# Nanobody edits against a winged helix-turn-helix domain from Aliarcobacter

Target, a winged helix-turn-helix domain-containing protein from Aliarcobacter (possibly one domain of it): MKSKRSKSQKAQIKEWLEDGLEIDFWKAVEYFKCRSLPQRVEELRKEGLKIKTKYEDGTRCATYYLEKEANAK
Binder, the starting nanobody: DVQLVESGGGLVQAGGSLGLSCAASGTISRRNGMGWYRQAPGKQREMVATSTRSGVISYADSAKGRFTISRDNAKNTVYLQMNSLKPEDTAVYYCNYMENTGYEGNIDYWGQGTQVTVSS

In silico complex, binder last:
């Protein structure tokens, strides 16, 4: 059985987003040492994650978050 | 609102160990991140270790292999076990709680800080 000592940057970002938290370039670098956040987001989108993009006022730095599903349970 | 109470700081010899704890209380989101930042005199506050409620963990390079973050989700408490302490680990350590309420993105709460002093 493989050790779980580290996960890929993509897996860490996926689980971060699934925890309801938002991520931008600075957070990805600081927390996951990921300098290629847009590429990881594109890969996750291809896997079916419904990731939205937004921009803060006065910045061109994208912020990514999961679309919240409206479910009746 | 969220309140954070840190404990466990103190004075320790180089090579020693300390455990920090931080309990969160108040209106706790079921989806959150908790962790530790530190700030030494004259330096910027830096991330040391973080863990989300589901277990997404990050460490600063300076902490890897020496520090271990863990959580007790039932108590909304985060722990930092610090081993092989060095004088450069001397700082005020701040508990951080992060959640996303849907209005302003991620919102951070901070504890009062606990002093860790590592003597040579």
């Amino acid at each position: 059985m493989k050790s779980k000592r580290s996960k890929s940057q993509k897996a860490q970002i996926k689980e971060w987003l699934e925890d309801g938290l938002e991520i931008d370039f600075w957070k990805a670098v600081e927390y996951f040492k990921c300098r290629s956040l847009p590429q990881r987001v594109e890969e996750l989108r291809k896997e079916g994650l419904k990731i939205k993009t937004k921009y803060e006022d006065g910045t061109r730095c994208a912020t990514y978050y999961l679309e919240k599903e409206a479910n009746a349970k | 609102d969220v309140q954070l109470v840190e404990s466990g700081g103190g004075l320790v010899q180089a090579g020693g160990s300390l455990g920090l704890s931080c309990a969160a209380s108040g209106t706790i989101s079921r989806r959150n991140g908790m962790g530790w930042y530190r700030q030494a005199p004259g330096k910027q506050r830096e991330m040391v270790a973080t863990s989300t409620r589901s277990g997404v963990i990050s460490y600063a390079d300076s902490a890897k292999g020496r520090f271990t973050i863990s959580r007790d989700n039932a108590k909304n408490t985060v722990y930092l076990q610090m081993n092989s302490l060095k004088p450069e680990d001397t700082a005020v350590y701040y508990c951080n709680y992060m959640e996303n309420t849907g209005y302003e993105g991620n919102i951070d709460y901070w504890g009062q800080g606990t002093q860790v002093t590592v003597s040579s």

Domains of this family commonly bind DNA. Every structure and every outcome below is computed by a prediction model; nothing here has been measured in an assay, so whether any of these designs really binds is unknown. Residues are numbered sequentially along each chain, not by an antibody scheme.

The site on the target combines two helical stretches with nearby loops. One helix offers Gln12, Glu15, Trp16 and Asp19, and it runs into a loop with Gly20, Leu21 and Glu22. The other offers Lys27, Glu30, Tyr31 and Phe32, with Lys33 just beyond. The surface is therefore mixed: aromatic and greasy patches sit among acidic and basic side chains.

In the starting model, the binder's CDR2 covers much of the helical surface. Thr50 lies against target Tyr31, Thr52 touches Trp16 and Asp19, Ser54 hydrogen-bonds to Asp19, and Val56 rests on Glu15 and Phe32. In CDR3, Met98 meets Trp16 and Leu21, while Asn100 and Asn106 hydrogen-bond to the target's loop backbone. Arg31 in CDR1 sits by Glu18 and Asp19. Each round below makes one edit to the parent sequence, meaning the best design so far.

1. What happens when Ser58, in CDR2, becomes arginine (S58R)? The edit scores far below the parent sequence, which stays in place. In the parent, the Ser58 side chain hydrogen-bonds to the backbone of target Tyr31 and rests against that residue. The model finds no reliable placement for the variant, so its new contacts cannot be read. A likely reason is size: arginine is much longer than serine and carries a charge into a spot beside an aromatic ring.

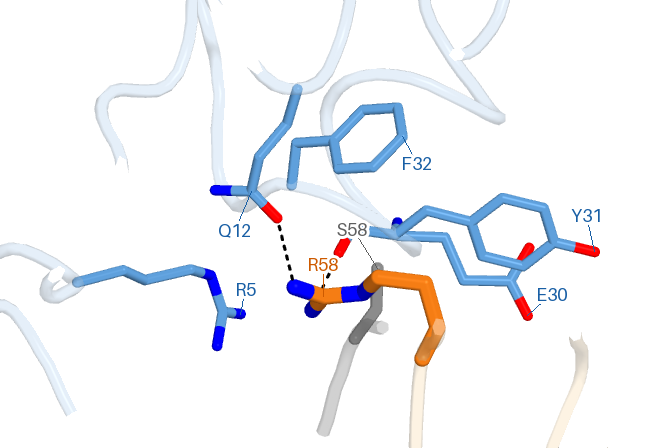
S58R in close-up, with the old side chain in gray, the new one in orange and target residues Arg5, Gln12, Glu30, Tyr31 and Phe32 in blue. Only one of the repeated predictions is pictured each time, with dashes for its possible hydrogen bonds; some don't hold up in repeat predictions, and the text doesn't count them.

2. Can Ser54, also in CDR2, be exchanged for glutamate (S54E)? Predicted binding is weaker, and the parent sequence is kept. Ser54 hydrogen-bonds to target Asp19. With glutamate the predicted pose is too uncertain to show what replaces that bond. Since glutamate and Asp19 are both negatively charged, repulsion between them probably contributes.

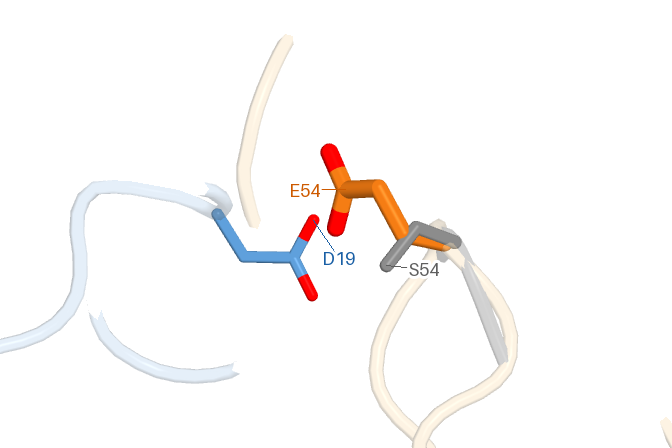
S54E in close-up near target Asp19, with the variant laid onto the earlier design's pose.

3. Does arginine suit position 52 of CDR2, where the parent has threonine (T52R)? By the score this edit is much inferior, and the parent sequence does not change. Thr52 touches target Trp16 and Asp19 and hydrogen-bonds to Asp19. An arginine might be expected to pair with that acidic residue, but the model gives no dependable pose in which to see it. The far larger side chain may simply not fit where threonine does, though the contacts cannot confirm this.

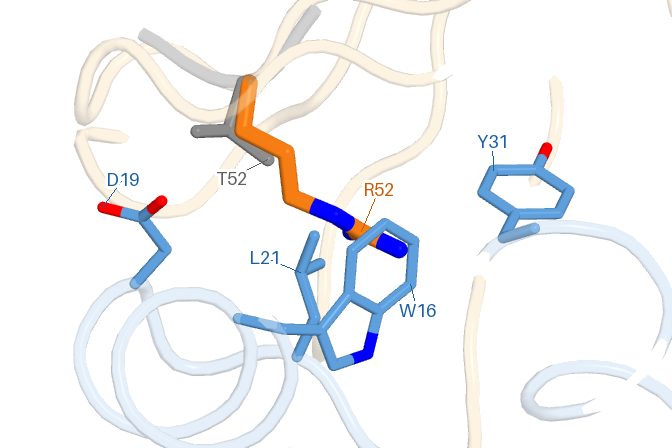
T52R in close-up with target Trp16, Asp19, Leu21 and Tyr31, the variant laid onto the earlier design's pose.

4. What if Arg31, in CDR1, becomes tyrosine (R31Y)? The edit outperforms the parent sequence in silico and is carried forward. Arg31 hydrogen-bonds to the backbone of target Glu18 and lies against Asp19; Tyr31 of the binder instead rests on Gly20 and Lys68. The gain comes despite losses elsewhere: binder Tyr59 no longer makes its backbone hydrogen bond to Lys33, and Met98 leaves Leu21. Perhaps the broad aromatic ring covers the glycine and the long lysine side chain better than arginine covers its own neighbors.

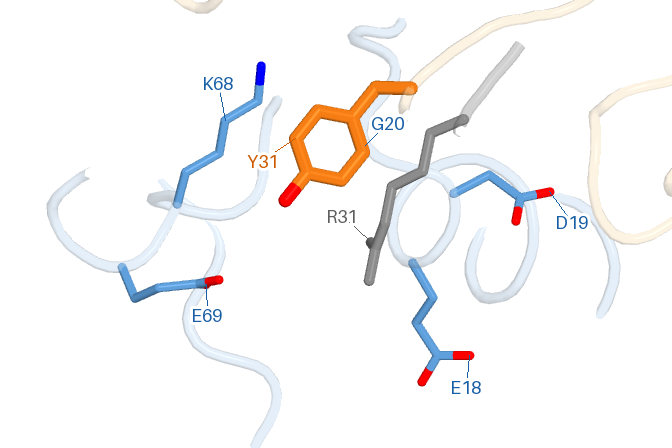
R31Y in close-up, with target residues Glu18, Asp19, Gly20, Lys68 and Glu69.

5. Will threonine do the work of Asn106 in CDR3 (N106T)? The modelled interface deteriorates sharply, so the parent sequence, now with Tyr31, remains. The Asn106 side chain hydrogen-bonds to the backbone of target Glu22 and also lies against that residue. No trustworthy pose emerges for the threonine variant. Threonine lacks asparagine's amide group, which may be what this spot calls for.

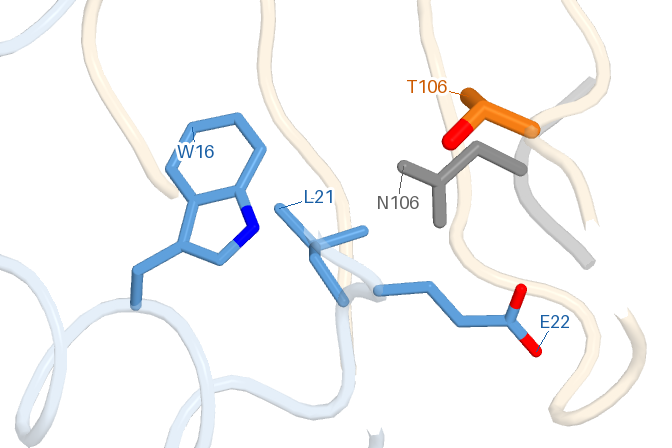
N106T in close-up with target Trp16, Leu21 and Glu22, the variant laid onto the earlier design's pose.

6. How does aspartate, close to asparagine in size, fare at the same position (N106D)? It too scores far below the parent sequence, which is retained. The model again leaves the variant's placement unsettled, so the fate of the bond to the Glu22 backbone is unknown. Aspartate brings a negative charge close to target Glu22, itself negative, and that is a plausible cost.

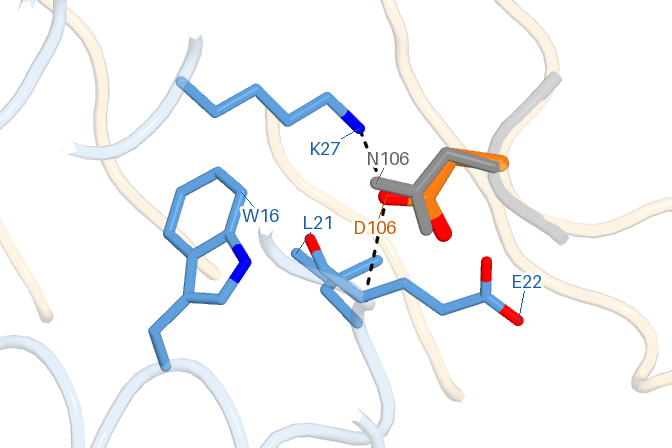
N106D in close-up, with target residues Trp16, Leu21, Glu22 and Lys27.

7. What does one more carbon do at position 56 of CDR2, turning valine into leucine (V56L)? Predicted binding is stronger, and the edit joins the parent sequence. Val56 rests on target Glu15 and Phe32. Leu56 keeps both and extends to Gln12 and Trp16. The longer greasy side chain probably helps by covering more of the helix, including the aromatic face of Trp16.

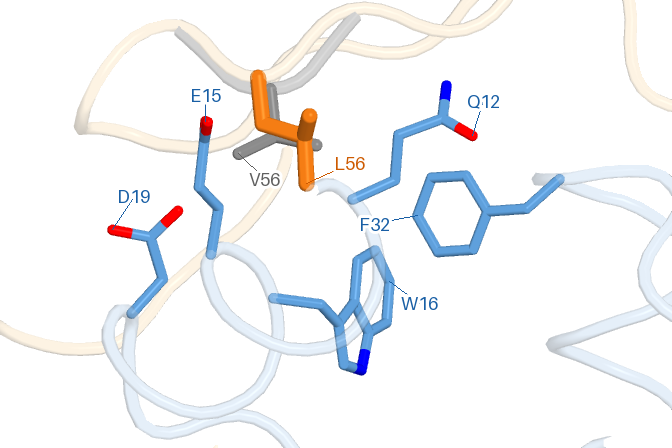
V56L in close-up, with target residues Gln12, Glu15, Trp16, Asp19 and Phe32.

8. Does N106D behave differently now that the parent carries Leu56? It remains inferior by the score, though by less than before, and the parent sequence stands. This time the pose can be read. Asp106 keeps the hydrogen bond to the Glu22 backbone, touches Leu21 and forms a salt bridge with target Lys27. Against this, its charge sits close to that of Glu22, and neighboring Asn100 trades its hydrogen bond to the Gly20 backbone for one to Glu22. The like charges may outweigh the new salt bridge.

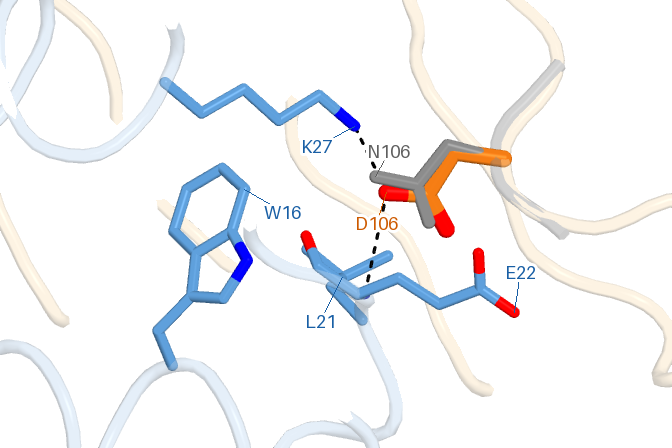
N106D in close-up on the parent carrying Leu56, with target residues Trp16, Leu21, Glu22 and Lys27.

9. Could the smaller serine replace Asn106 (N106S)? The edit underperforms badly in silico, and the parent sequence is unchanged. The model cannot settle on a pose, so nothing certain can be said about the contact with Glu22. Serine is shorter than asparagine and, like threonine, has no amide, which may leave the loop backbone poorly satisfied.

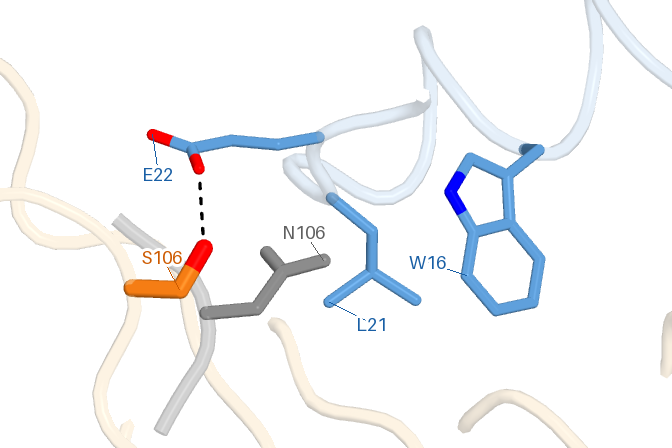
N106S in close-up, with target residues Trp16, Leu21 and Glu22.

10. What happens if Leu56 is changed to histidine (L56H)? The modelled interface becomes much worse, and the parent sequence keeps its leucine. Leu56 touches Gln12, Glu15, Trp16 and Phe32 of the target, whereas His56 retains only Glu15. Asn100 gains a hydrogen bond to Glu22, but that does not rescue the score. The more polar histidine seems a poor substitute for leucine beside Trp16 and Phe32.

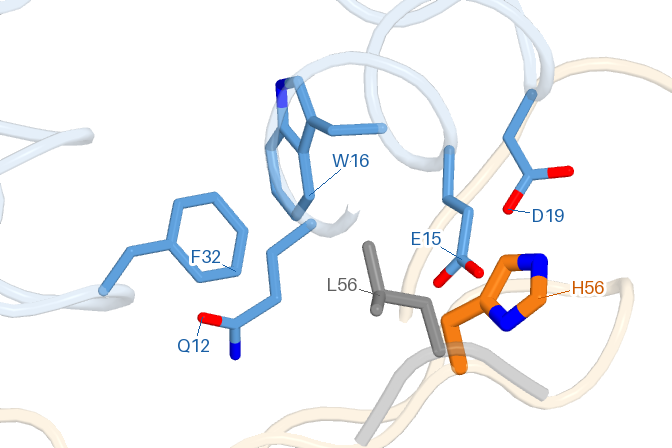
L56H in close-up, with target residues Gln12, Glu15, Trp16, Asp19 and Phe32.

11. How much does the hydroxyl of Ser58 matter, if alanine removes it (S58A)? The edit scores below the parent sequence, which is kept. Ala58 still rests on target Tyr31 and adds Phe32, but it cannot make the side-chain hydrogen bond to the Tyr31 backbone. Elsewhere, Thr50 gains a hydrogen bond to Tyr31, while the salt bridge between binder Asp61 and target Lys33 disappears. The missing hydroxyl is the simplest explanation, though the lost salt bridge may share in it.

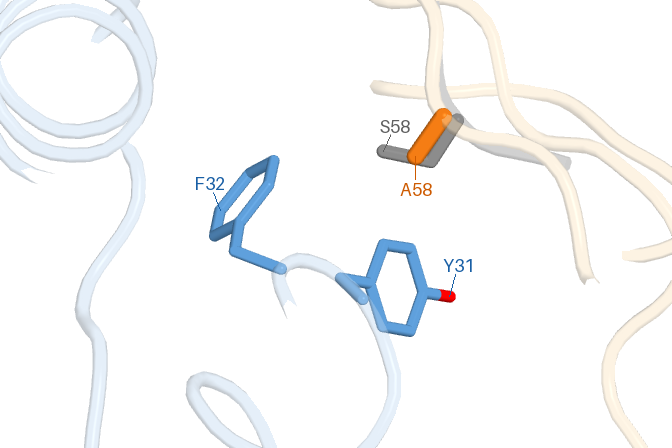
S58A in close-up, with target residues Tyr31 and Phe32.

12. Does it matter whether position 30, in CDR1, holds arginine or lysine (R30K)? The score is essentially unchanged, and the parent sequence keeps Arg30. The arginine only grazes target Lys73, and the lysine makes no lasting contact. Both side chains are positive, as is Lys73, so neither has an obvious partner there.

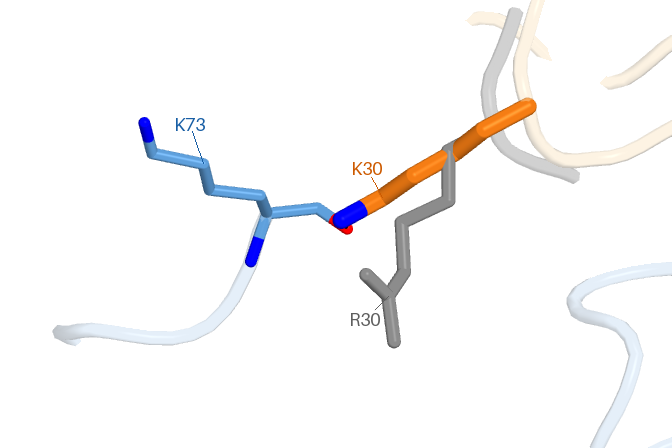
R30K in close-up near target Lys73.

13. What if Thr50, in CDR2, becomes phenylalanine (T50F)? The edit is superior by the score and enters the parent sequence. Thr50 touches target Tyr31 alone; Phe50 touches both Tyr31 and Trp16. Met98 also regains its contact with Leu21. A large aromatic side chain plausibly suits a spot between two aromatic residues.

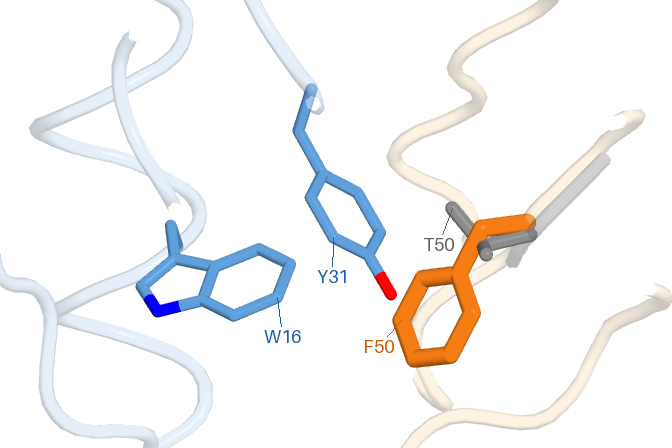
T50F in close-up, with target residues Trp16 and Tyr31.

14. Can Gly33, in CDR1, take on a leucine side chain (G33L)? Predicted binding is much weaker, and the parent sequence retains glycine. Gly33 has only a marginal contact with target Leu21, while Leu33 reaches both Leu21 and Trp16, and Phe50 adds Phe32. Yet Tyr37 leaves Glu30, Thr52 leaves Trp16, and Asn100 swaps its hydrogen bond to the Gly20 backbone for one to Glu22. The added bulk may push good neighbors out of place.

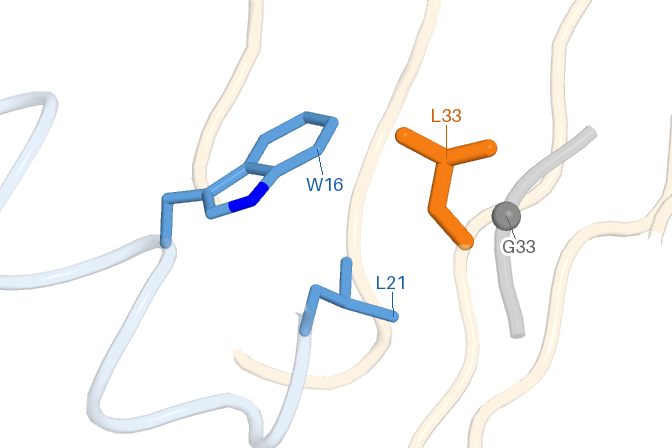
G33L in close-up, with target residues Trp16 and Leu21.

15. Is there room for valine at Gly105, in CDR3 (G105V)? The edit underperforms the parent sequence, which carries on unchanged. Position 105 lies at the margin of Glu22 and Lys54 with either residue. The visible differences are nearby: Met98 loses Leu21, and Asn100 loses its hydrogen bond to the Gly20 backbone. A bulkier residue here may disturb the loop that holds them.

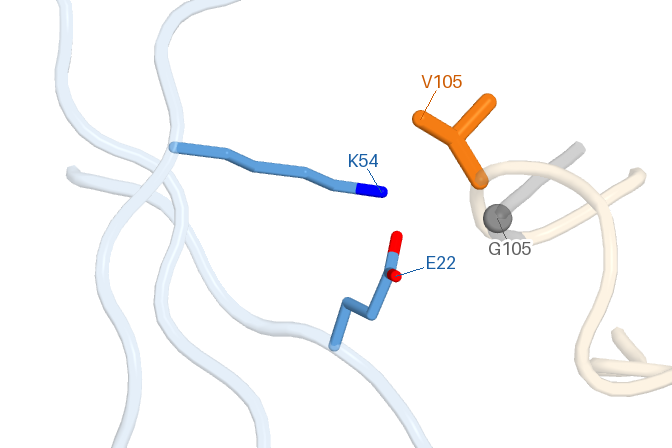
G105V in close-up, with target residues Glu22 and Lys54.

16. Can threonine stand in for Leu56 (L56T)? The two score about level, so the parent sequence keeps leucine. Thr56 still touches Gln12, Glu15 and Phe32 but gives up Trp16, and it gains a hydrogen bond to Glu15. Ser54 adds a backbone hydrogen bond to Asp19, and Asn100 touches Lys68. The new polar contacts may roughly offset the lost greasy one.

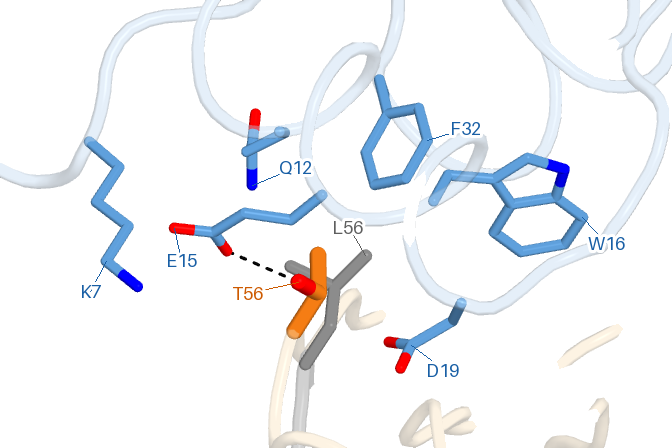
L56T in close-up, with target residues Lys7, Gln12, Glu15, Trp16, Asp19 and Phe32.

The best design overall combines R31Y/V56L/T50F, and it scores far above the starting nanobody, with a confidently predicted interface.

Final design: DVQLVESGGGLVQAGGSLGLSCAASGTISRYNGMGWYRQAPGKQREMVAFSTRSGLISYADSAKGRFTISRDNAKNTVYLQMNSLKPEDTAVYYCNYMENTGYEGNIDYWGQGTQVTVSS

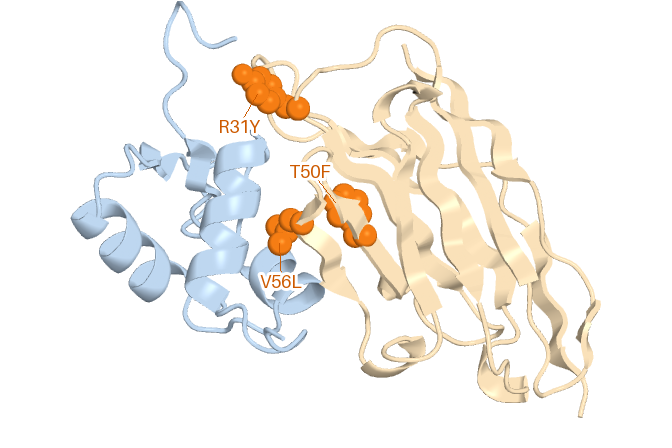
The whole final complex, with the target in pale blue, the binder in pale orange and the side chains that differ from the start as orange spheres.

What does this target want from a binder? The predictions favor aromatic and greasy side chains over its helical surface: phenylalanine at position 50 against Trp16 and Tyr31, and leucine at 56 across Gln12, Glu15, Trp16 and Phe32. Threonine at 56 is predicted to do about as well, but histidine is not. At 31, tyrosine is favored over arginine beside Gly20 and Lys68.

Around these, small polar residues hold the edges. Serine at 58 is preferred to alanine or arginine, serine at 54 to glutamate beside Asp19, and threonine at 52 to arginine. Asparagine at 106 is preferred to threonine, serine and aspartate, which points to its amide meeting the Glu22 backbone. Met98 and Asn100 also contribute modelled contacts, but neither has been varied, so their importance remains an inference.

The predictions advise against negative charge near Asp19 or Glu22, long charged side chains at 52 and 58, and added bulk at Gly33 or Gly105. They also suggest that a new contact is worth little if it displaces established ones.